# Editing a nanobody against a Formimonas warabiya cupin

The starting design is a 113-residue nanobody (VHH) that sits against the loops and strands of a cupin type-2 domain-containing protein from Formimonas warabiya. All structures and binding outcomes here are computer predictions, with designs compared by how a model scores the interface.

Target sequence, possibly one domain of the protein: MSEKVLEAWETKGRVYVRGLDGDYDLKEERRRIRALPRVLKTSQIPFKGGPRMFNKVILDPKYGGTQTIYLHMKVILPGTESQLHGHQNDALLYILDGSGFSTEDGVRYDWKAGDMVIVQAGVVHQHFCTSEVPARILIIKSKSLAMFANLTFQGLVTPANKESLPGWEGYKPED

Starting nanobody: DVQLVESGGGLVQPGGSLRLSCAASESTIRLYSMAWYRQGPGEQRELVAVITTGGNTFYADSVKGRFTISRDNAKNMVYLLMSNLRPEDTAVYYCNRLASGPWGQGTQVTVSS

Co-folded model of the target and the binder:
């Protein structure tokens, strides 16, 4: 995990600071959360990253209205793969489009649109798009709970390839 | 645009070894995860082995521990070392990038019982 990602997860003036100052009910934080939107217009959230793999963070304790659920959408271009990494939070991958496989501790698990993939806590894993169309994956994680508890652990083994993919120059995913 | 030519197949006895080669016409193959596939008579093409651009490898369960994929980007080559061959490994073997695309002629591997 890069230094930039860790800095983005630091919580200036967030839950722990607020809750640790001697007030044991979190009334003000609860009130703030209750005022957050209940419907997210995900088409208004841009994808970031590239040129081969794109990510859109939809639900994050920093910006969202839930405390335990982290949600993002990932797009992986044909014939390419995610980074190889592991983390303590588990994840569920719902495949919206395309097909491919994931490896979990070296074991291959194939998937296609409509499938749900389980990434168990702590496994070293990687996702591969084998279809001619990009793989579009909705990812649901217990990561926000771990972030709240300050127990987020993640390790990078192999970074994703950042070179432009021939035939896909300038590609930008949309909802 | 990029042509892939498979070679190295042949007739071999069970337990034998073969090394398949895949020659690419252009150095742009270094930008792709590369794979070996195989297709037996009347069967669908199946993914056998993958090597990523970062050098990580993985294999179908049926060949794990017996096959080794490698690449030499300086020579525009991908290889499949096959050991302890079994009759069920009989197939036409194809090299390609990890996604579906144009296929070459392949190279026939026949393991006679």
């Amino acid at each position: 995990m890069s230094e930039k990602v860790l800095e983005a997860w630091e919580t200036k003036g967030r839950v722990y600071v607020r809750g640790l100052d001697g007030d044991y009910d979190l009334k003000e934080e609860r009130r703030r959360i209750r005022a957050l939107p209940r419907v997210l217009k995900t088409s208004q959230i841009p994808f970031k990253g590239g040129p081969r793999m794109f990510n859109k963070v939809i639900l994050d304790p920093k910006y969202g209205g839930t405390q335990t659920i982290y949600l993002h959408m990932k797009v992986i271009l044909p014939g390419t793969e995610s980074q190889l990494h592991g983390h303590q939070n588990d994840a569920l991958l719902y495949i919206l489009d395309g097909s491919g496989f994931s490896t979990e501790d070296g074991v291959r698990y194939d998937w296609k649109a409509g499938d749900m993939v389980i990434v168990q806590a702590g496994v070293v894993h990687q996702h591969f798009c084998t279809s001619e169309v990009p793989a579009r994956i909705l990812i649901i994680k217990s990561k926000s709970l771990a972030m709240f508890a300050n127990l987020t652990f993640q390790g990078l083994v192999t970074p994703a390839n950042k070179e432009s993919l021939p035939g896909w120059e300038g590609y930008k995913p949309e909802d | 645009d990029v042509q892939l030519v498979e070679s190295g197949g042949g007739l071999v006895q069970p337990g034998g070894s073969l090394r398949l080669s895949c020659a690419a016409s252009e150095s742009t193959i270094r930008l792709y995860s590369m794979a070996w596939y195989r297709q037996g008579p009347g069967e669908q093409r199946e993914l056998v082995a993958v090597i990523t651009t970062g050098g990580n490898t993985f294999y179908a369960d049926s060949v794990k521990g017996r096959f080794t994929i490698s690449r030499d980007n300086a020579k525009n080559m991908v290889y499949l070392l096959m050991s302890n061959l079994r009759p069920e490994d009989t197939a036409v073997y194809y090299c390609n990038r990890l996604a579906s695309g144009p296929w070459g002629q392949g190279t026939q591997v026949t393991v006679s019982s």

Numbering runs sequentially along each chain, without an antibody scheme.

The nanobody's CDR1 meets the target's loops at R52, E81, E163, L165 and P166. CDR2 lies against target strand residues F101, T103 and F128 and reaches the loop residue N161. CDR3 touches P78, G79, F128, T130 and E132. The framework also contributes, with the binder's L47 against target F101 and R108, and its K64 hydrogen bonding to the backbone of target G106.

## 1. L98→F

With L98→F in CDR3, the mutant is predicted to bind far worse than the starting design. The leucine packs against the target's G79, F128 and T130, whereas phenylalanine leaves the model without a reliable pose. Both are hydrophobic, so the likely problem is shape: a broad, rigid ring may not fit where leucine does.

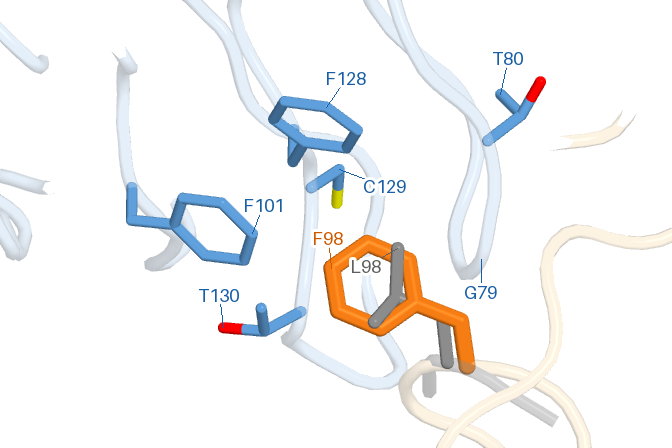
L98→F near target G79, F101, F128 and T130, with the old side chain gray, the new one orange and target residues blue. Dashes in these pictures mark polar contacts in a single prediction; the description keeps to bonds found in a majority of the models.

## 2. S33→D

Predicted affinity decreases sharply with S33→D in CDR1. Serine hydrogen bonds to the target's E81, and the aspartate mutant has no dependable placement. Aspartate would bring one negative charge up to another, so repulsion is a reasonable explanation.

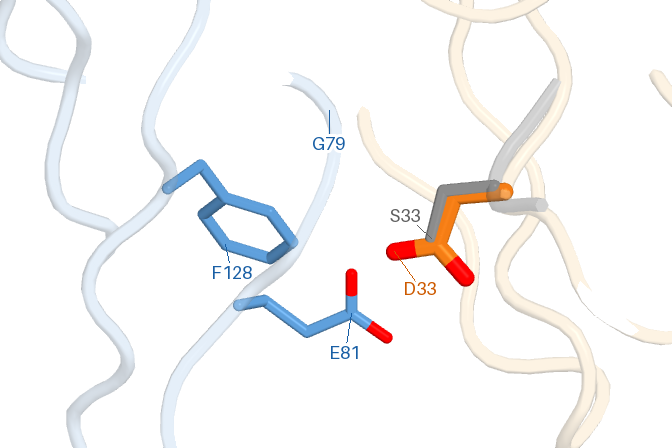
S33→D laid onto the earlier design's pose, with target G79, E81 and F128.

## 3. R30→S

R30→S, also in CDR1, is far inferior by the score. The arginine forms a salt bridge with the target's E163, and serine has neither the charge nor the reach to replace it. The mutant's pose is uncertain, suggesting that this ion pair helps anchor the loop.

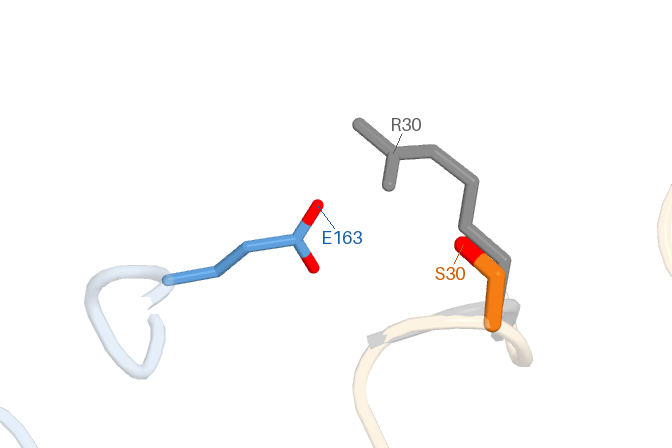
R30→S beside target E163.

## 4. T53→N

The CDR2 mutant T53→N is predicted to bind much worse. Threonine hydrogen bonds to the target's N161, but with asparagine the model cannot settle on a binding mode. Asparagine can also make hydrogen bonds, so perhaps its longer side chain puts the polar atoms in an unsuitable place.

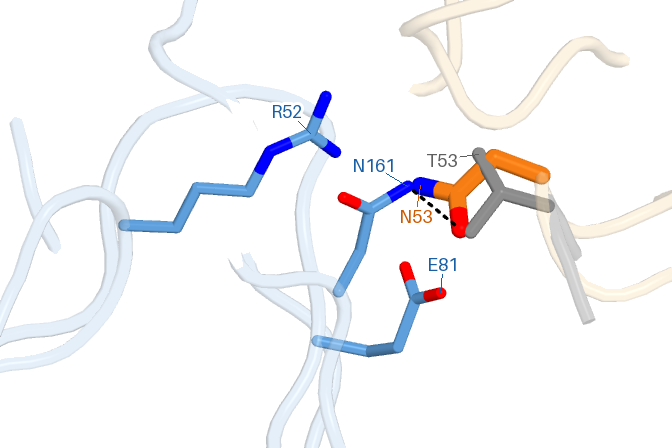
T53→N with target R52, E81 and N161.

## 5. T52→I

Predicted affinity decreases with T52→I in CDR2. Threonine rests against the target's F128, and the isoleucine mutant cannot be placed with confidence. A more hydrophobic residue might seem a natural partner for an aromatic ring, but isoleucine is also larger, and room may be short.

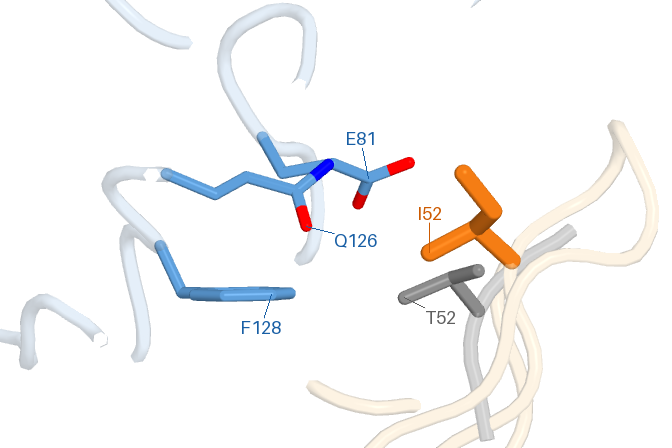
T52→I with target E81, Q126 and F128.

## 6. S33→G

S33→G is inferior by the score to the starting design, which remains the best design so far. Glycine removes the hydroxyl that bonds to the target's E81, and no trustworthy pose emerges. It offers no replacement contact from a side chain and may also loosen CDR1.

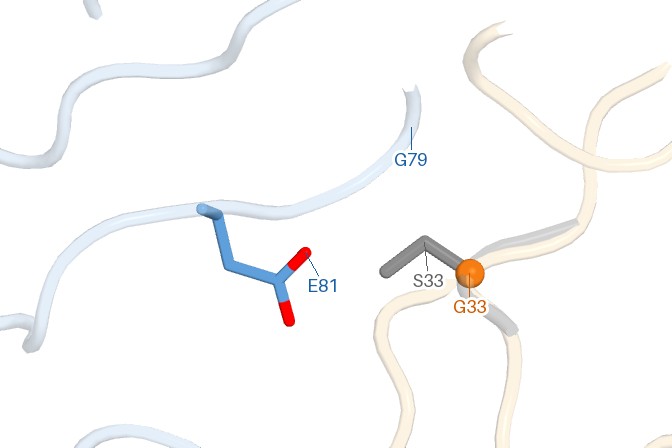
S33→G laid onto the earlier design's pose, with target G79 and E81.

## 7. S33→V

With S33→V, the mutant is predicted to bind far better and becomes the best design so far. Valine packs against the target's E81 where serine made a hydrogen bond. The binder's T53 gains a backbone hydrogen bond to E81 and packing against N161. In CDR3, L98 picks up target F101 but loses G79, and S100 loses target E132.

Taken with the aspartate and glycine results, this suggests that position 33 favors compact, uncharged bulk. Glutamate has methylene groups to pack against, and E81 still has a polar partner in T53.

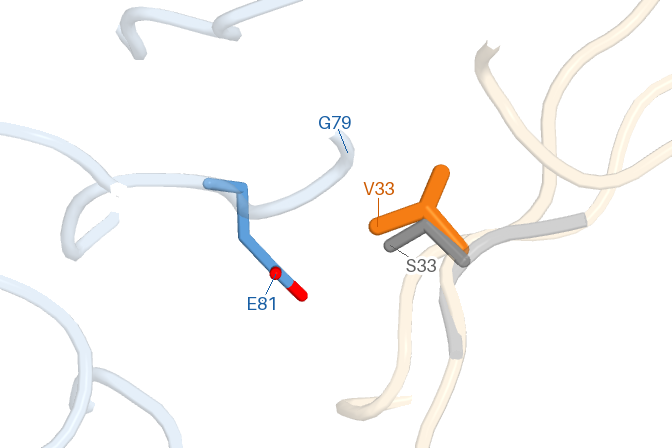
S33→V with target G79 and E81.

## 8. R30→S

Made this time alongside V33, R30→S is predicted to bind worse than the best design so far. The salt bridge to the target's E163 disappears, and serine finds no lasting contact. The penalty is milder than before, but the charge pair appears useful in both backgrounds.

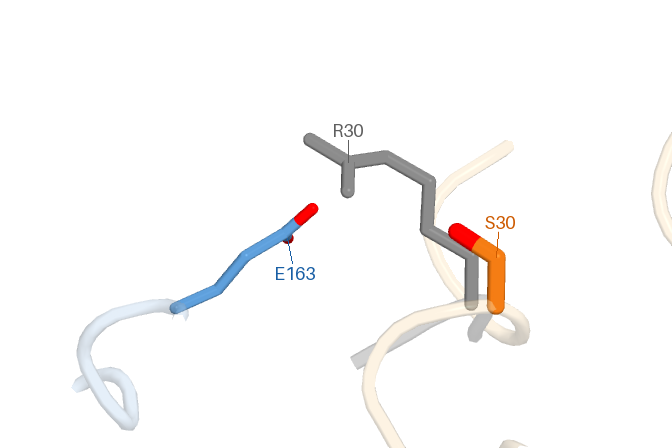
R30→S with target E163.

## 9. T52→S

T52→S is superior by the score, making S33→V/T52→S the best design so far. Serine keeps threonine's contact with the target's F128 and adds E81. The binder's V33 now also packs against target T80 and F128, and its V50 gains packing against F101.

Dropping a methyl group plausibly lets CDR1 and CDR2 settle closer to the target. That would also fit the poorer prediction for the larger isoleucine.

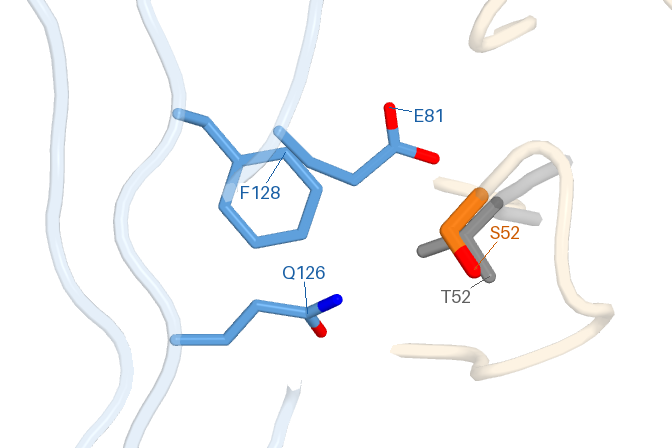
T52→S with target E81, Q126 and F128.

## 10. G54→D

Predicted affinity decreases steeply with G54→D in CDR2. Glycine only grazes the target's E81 and T158. Aspartate packs against T158 but brings its negative charge close to E81. Although the binder's V33 gains target G79, N56 loses T158 and K64 loses its bond to G106. Repulsion probably outweighs the added packing, echoing aspartate at position 33.

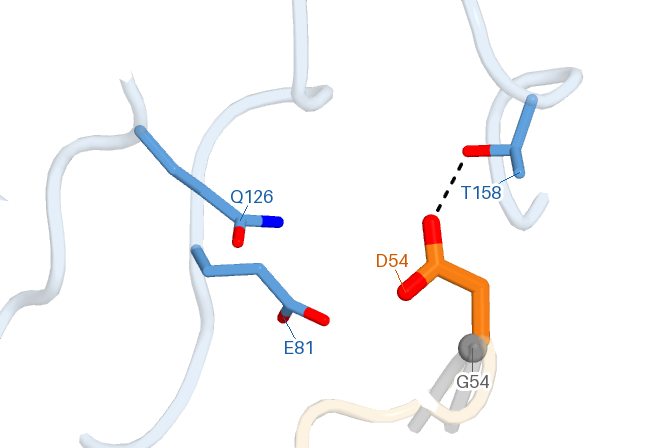
G54→D with target E81, Q126 and T158.

## 11. L31→E

L31→E in CDR1 is much inferior by the score. Glutamate keeps leucine's backbone hydrogen bond to the target's R52 and its packing on P166, but loses E163. An acidic side chain is probably a poor neighbor for that glutamate.

The effects spread across the binder: Y32 loses target P166, T53 loses packing on N161, and F58 loses F128. New contacts from V33 to G79, N56 to Q126 and F58 to R108 apparently do not compensate.

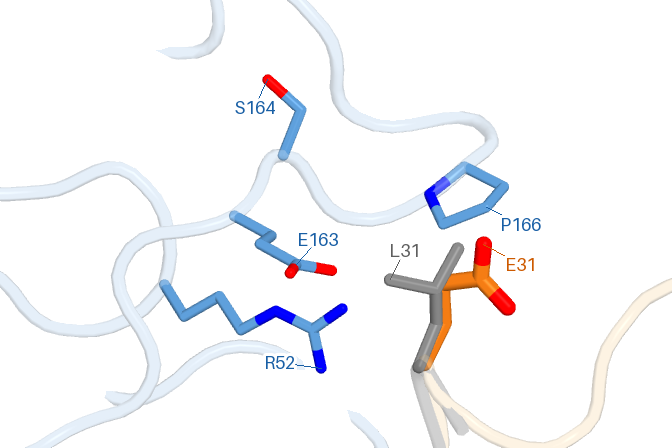
L31→E with target R52, E163, S164 and P166.

## 12. Y32→S

The CDR1 mutant Y32→S is predicted to bind far worse. Tyrosine lies against the target's L165 and P166, a nonpolar surface well suited to an aromatic ring, while serine makes no persistent contact. Elsewhere, the binder's N56 loses target T158, and both F58 and K64 lose G106. The ring may therefore help hold the whole nanobody in position.

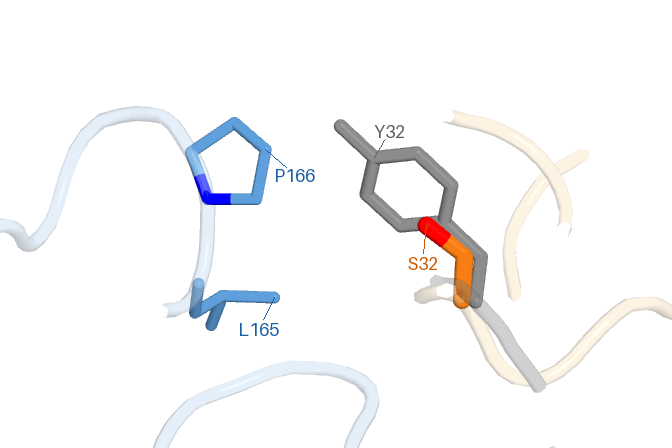
Y32→S with target L165 and P166.

## 13. A99→L

Predicted affinity is essentially unchanged by A99→L in CDR3, so alanine is retained. In the best design so far, alanine just brushes the target's P78, G79, T130 and S131. Leucine packs properly against P78 and G79, and the contacts do not explain why this brings no gain.

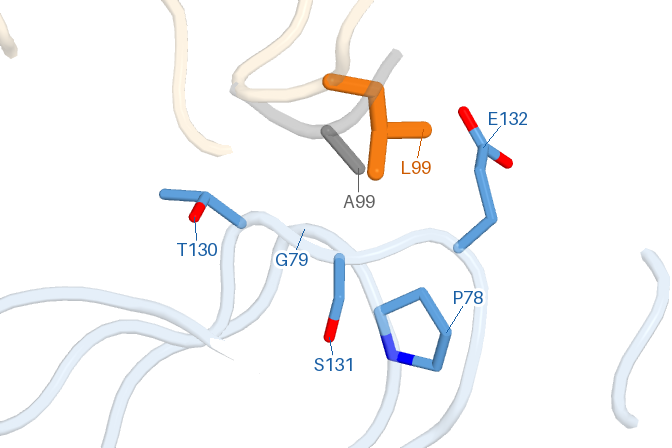
A99→L with target P78, G79, T130, S131 and E132.

## 14. S52→H

S52→H is far inferior by the score. Serine fits against the target's E81 and F128, whereas histidine leaves the binding mode unresolved. Its ring could in principle interact with either residue, but the results with serine, threonine and isoleucine suggest there is too little space for it.

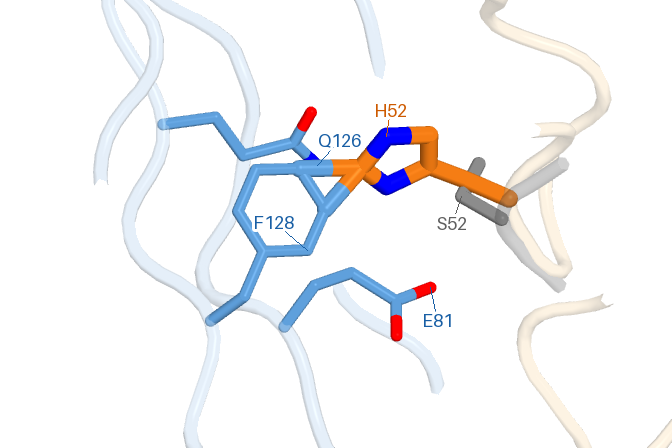
S52→H with target E81, Q126 and F128.

## 15. L98→G

L98→G brings a large decrease in predicted affinity. Leucine packs against the target's G79, F101, F128 and T130, and glycine keeps only a faint touch on T130. The binder's V33 gains a hydrogen bond between its backbone and that of target G79, but Y32 loses P166 and K64 loses its bond to G106. Considering the phenylalanine mutant too, this hydrophobic site seems to need filling with something of about leucine's size and shape.

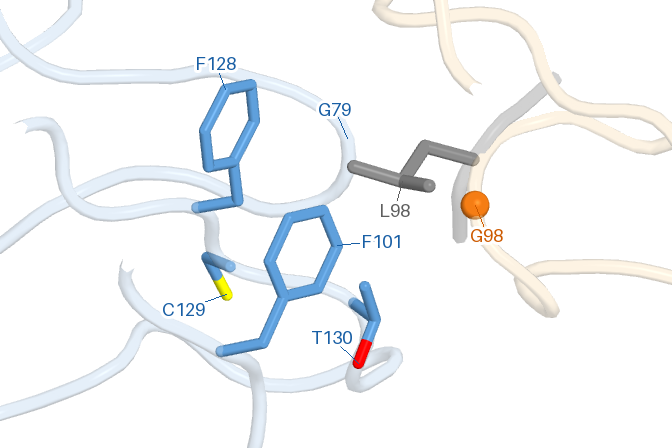
L98→G with target G79, F101, F128, C129 and T130.

## The resulting design and what the target wants

The best design overall carries S33→V/T52→S. It is predicted to bind far better than the start, and its modelled interface is confident.

Final sequence: DVQLVESGGGLVQPGGSLRLSCAASESTIRLYVMAWYRQGPGEQRELVAVISTGGNTFYADSVKGRFTISRDNAKNMVYLLMSNLRPEDTAVYYCNRLASGPWGQGTQVTVSS

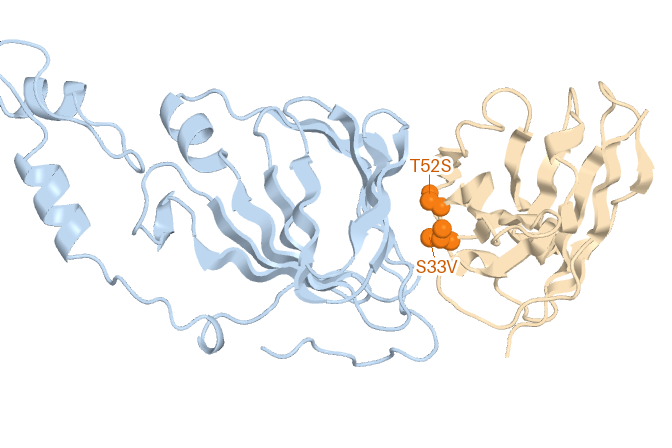
The final complex, with the target pale blue, the binder pale orange and side chains that differ from the start as orange spheres.

Around the target's E81 and F128, the predictions favor compact, uncharged binder residues: valine at 33, serine at 52 and threonine at 53, which hydrogen bonds to E81 and N161. They favor leucine at 98 for the hydrophobic patch formed by target F101 and F128.

On the target loop running from E163 to P166, they favor a positive charge at 30, a nonpolar side chain at 31 and an aromatic ring at 32. The binder's V50, N56, F58 and K64 also contact the target but were not varied, and position 99 takes alanine or leucine about equally well.

The predictions argue against acidic residues near target E81 or E163, added bulk at binder position 52, a ring at 98, and trimming away the side chains at 30, 32, 33 or 98.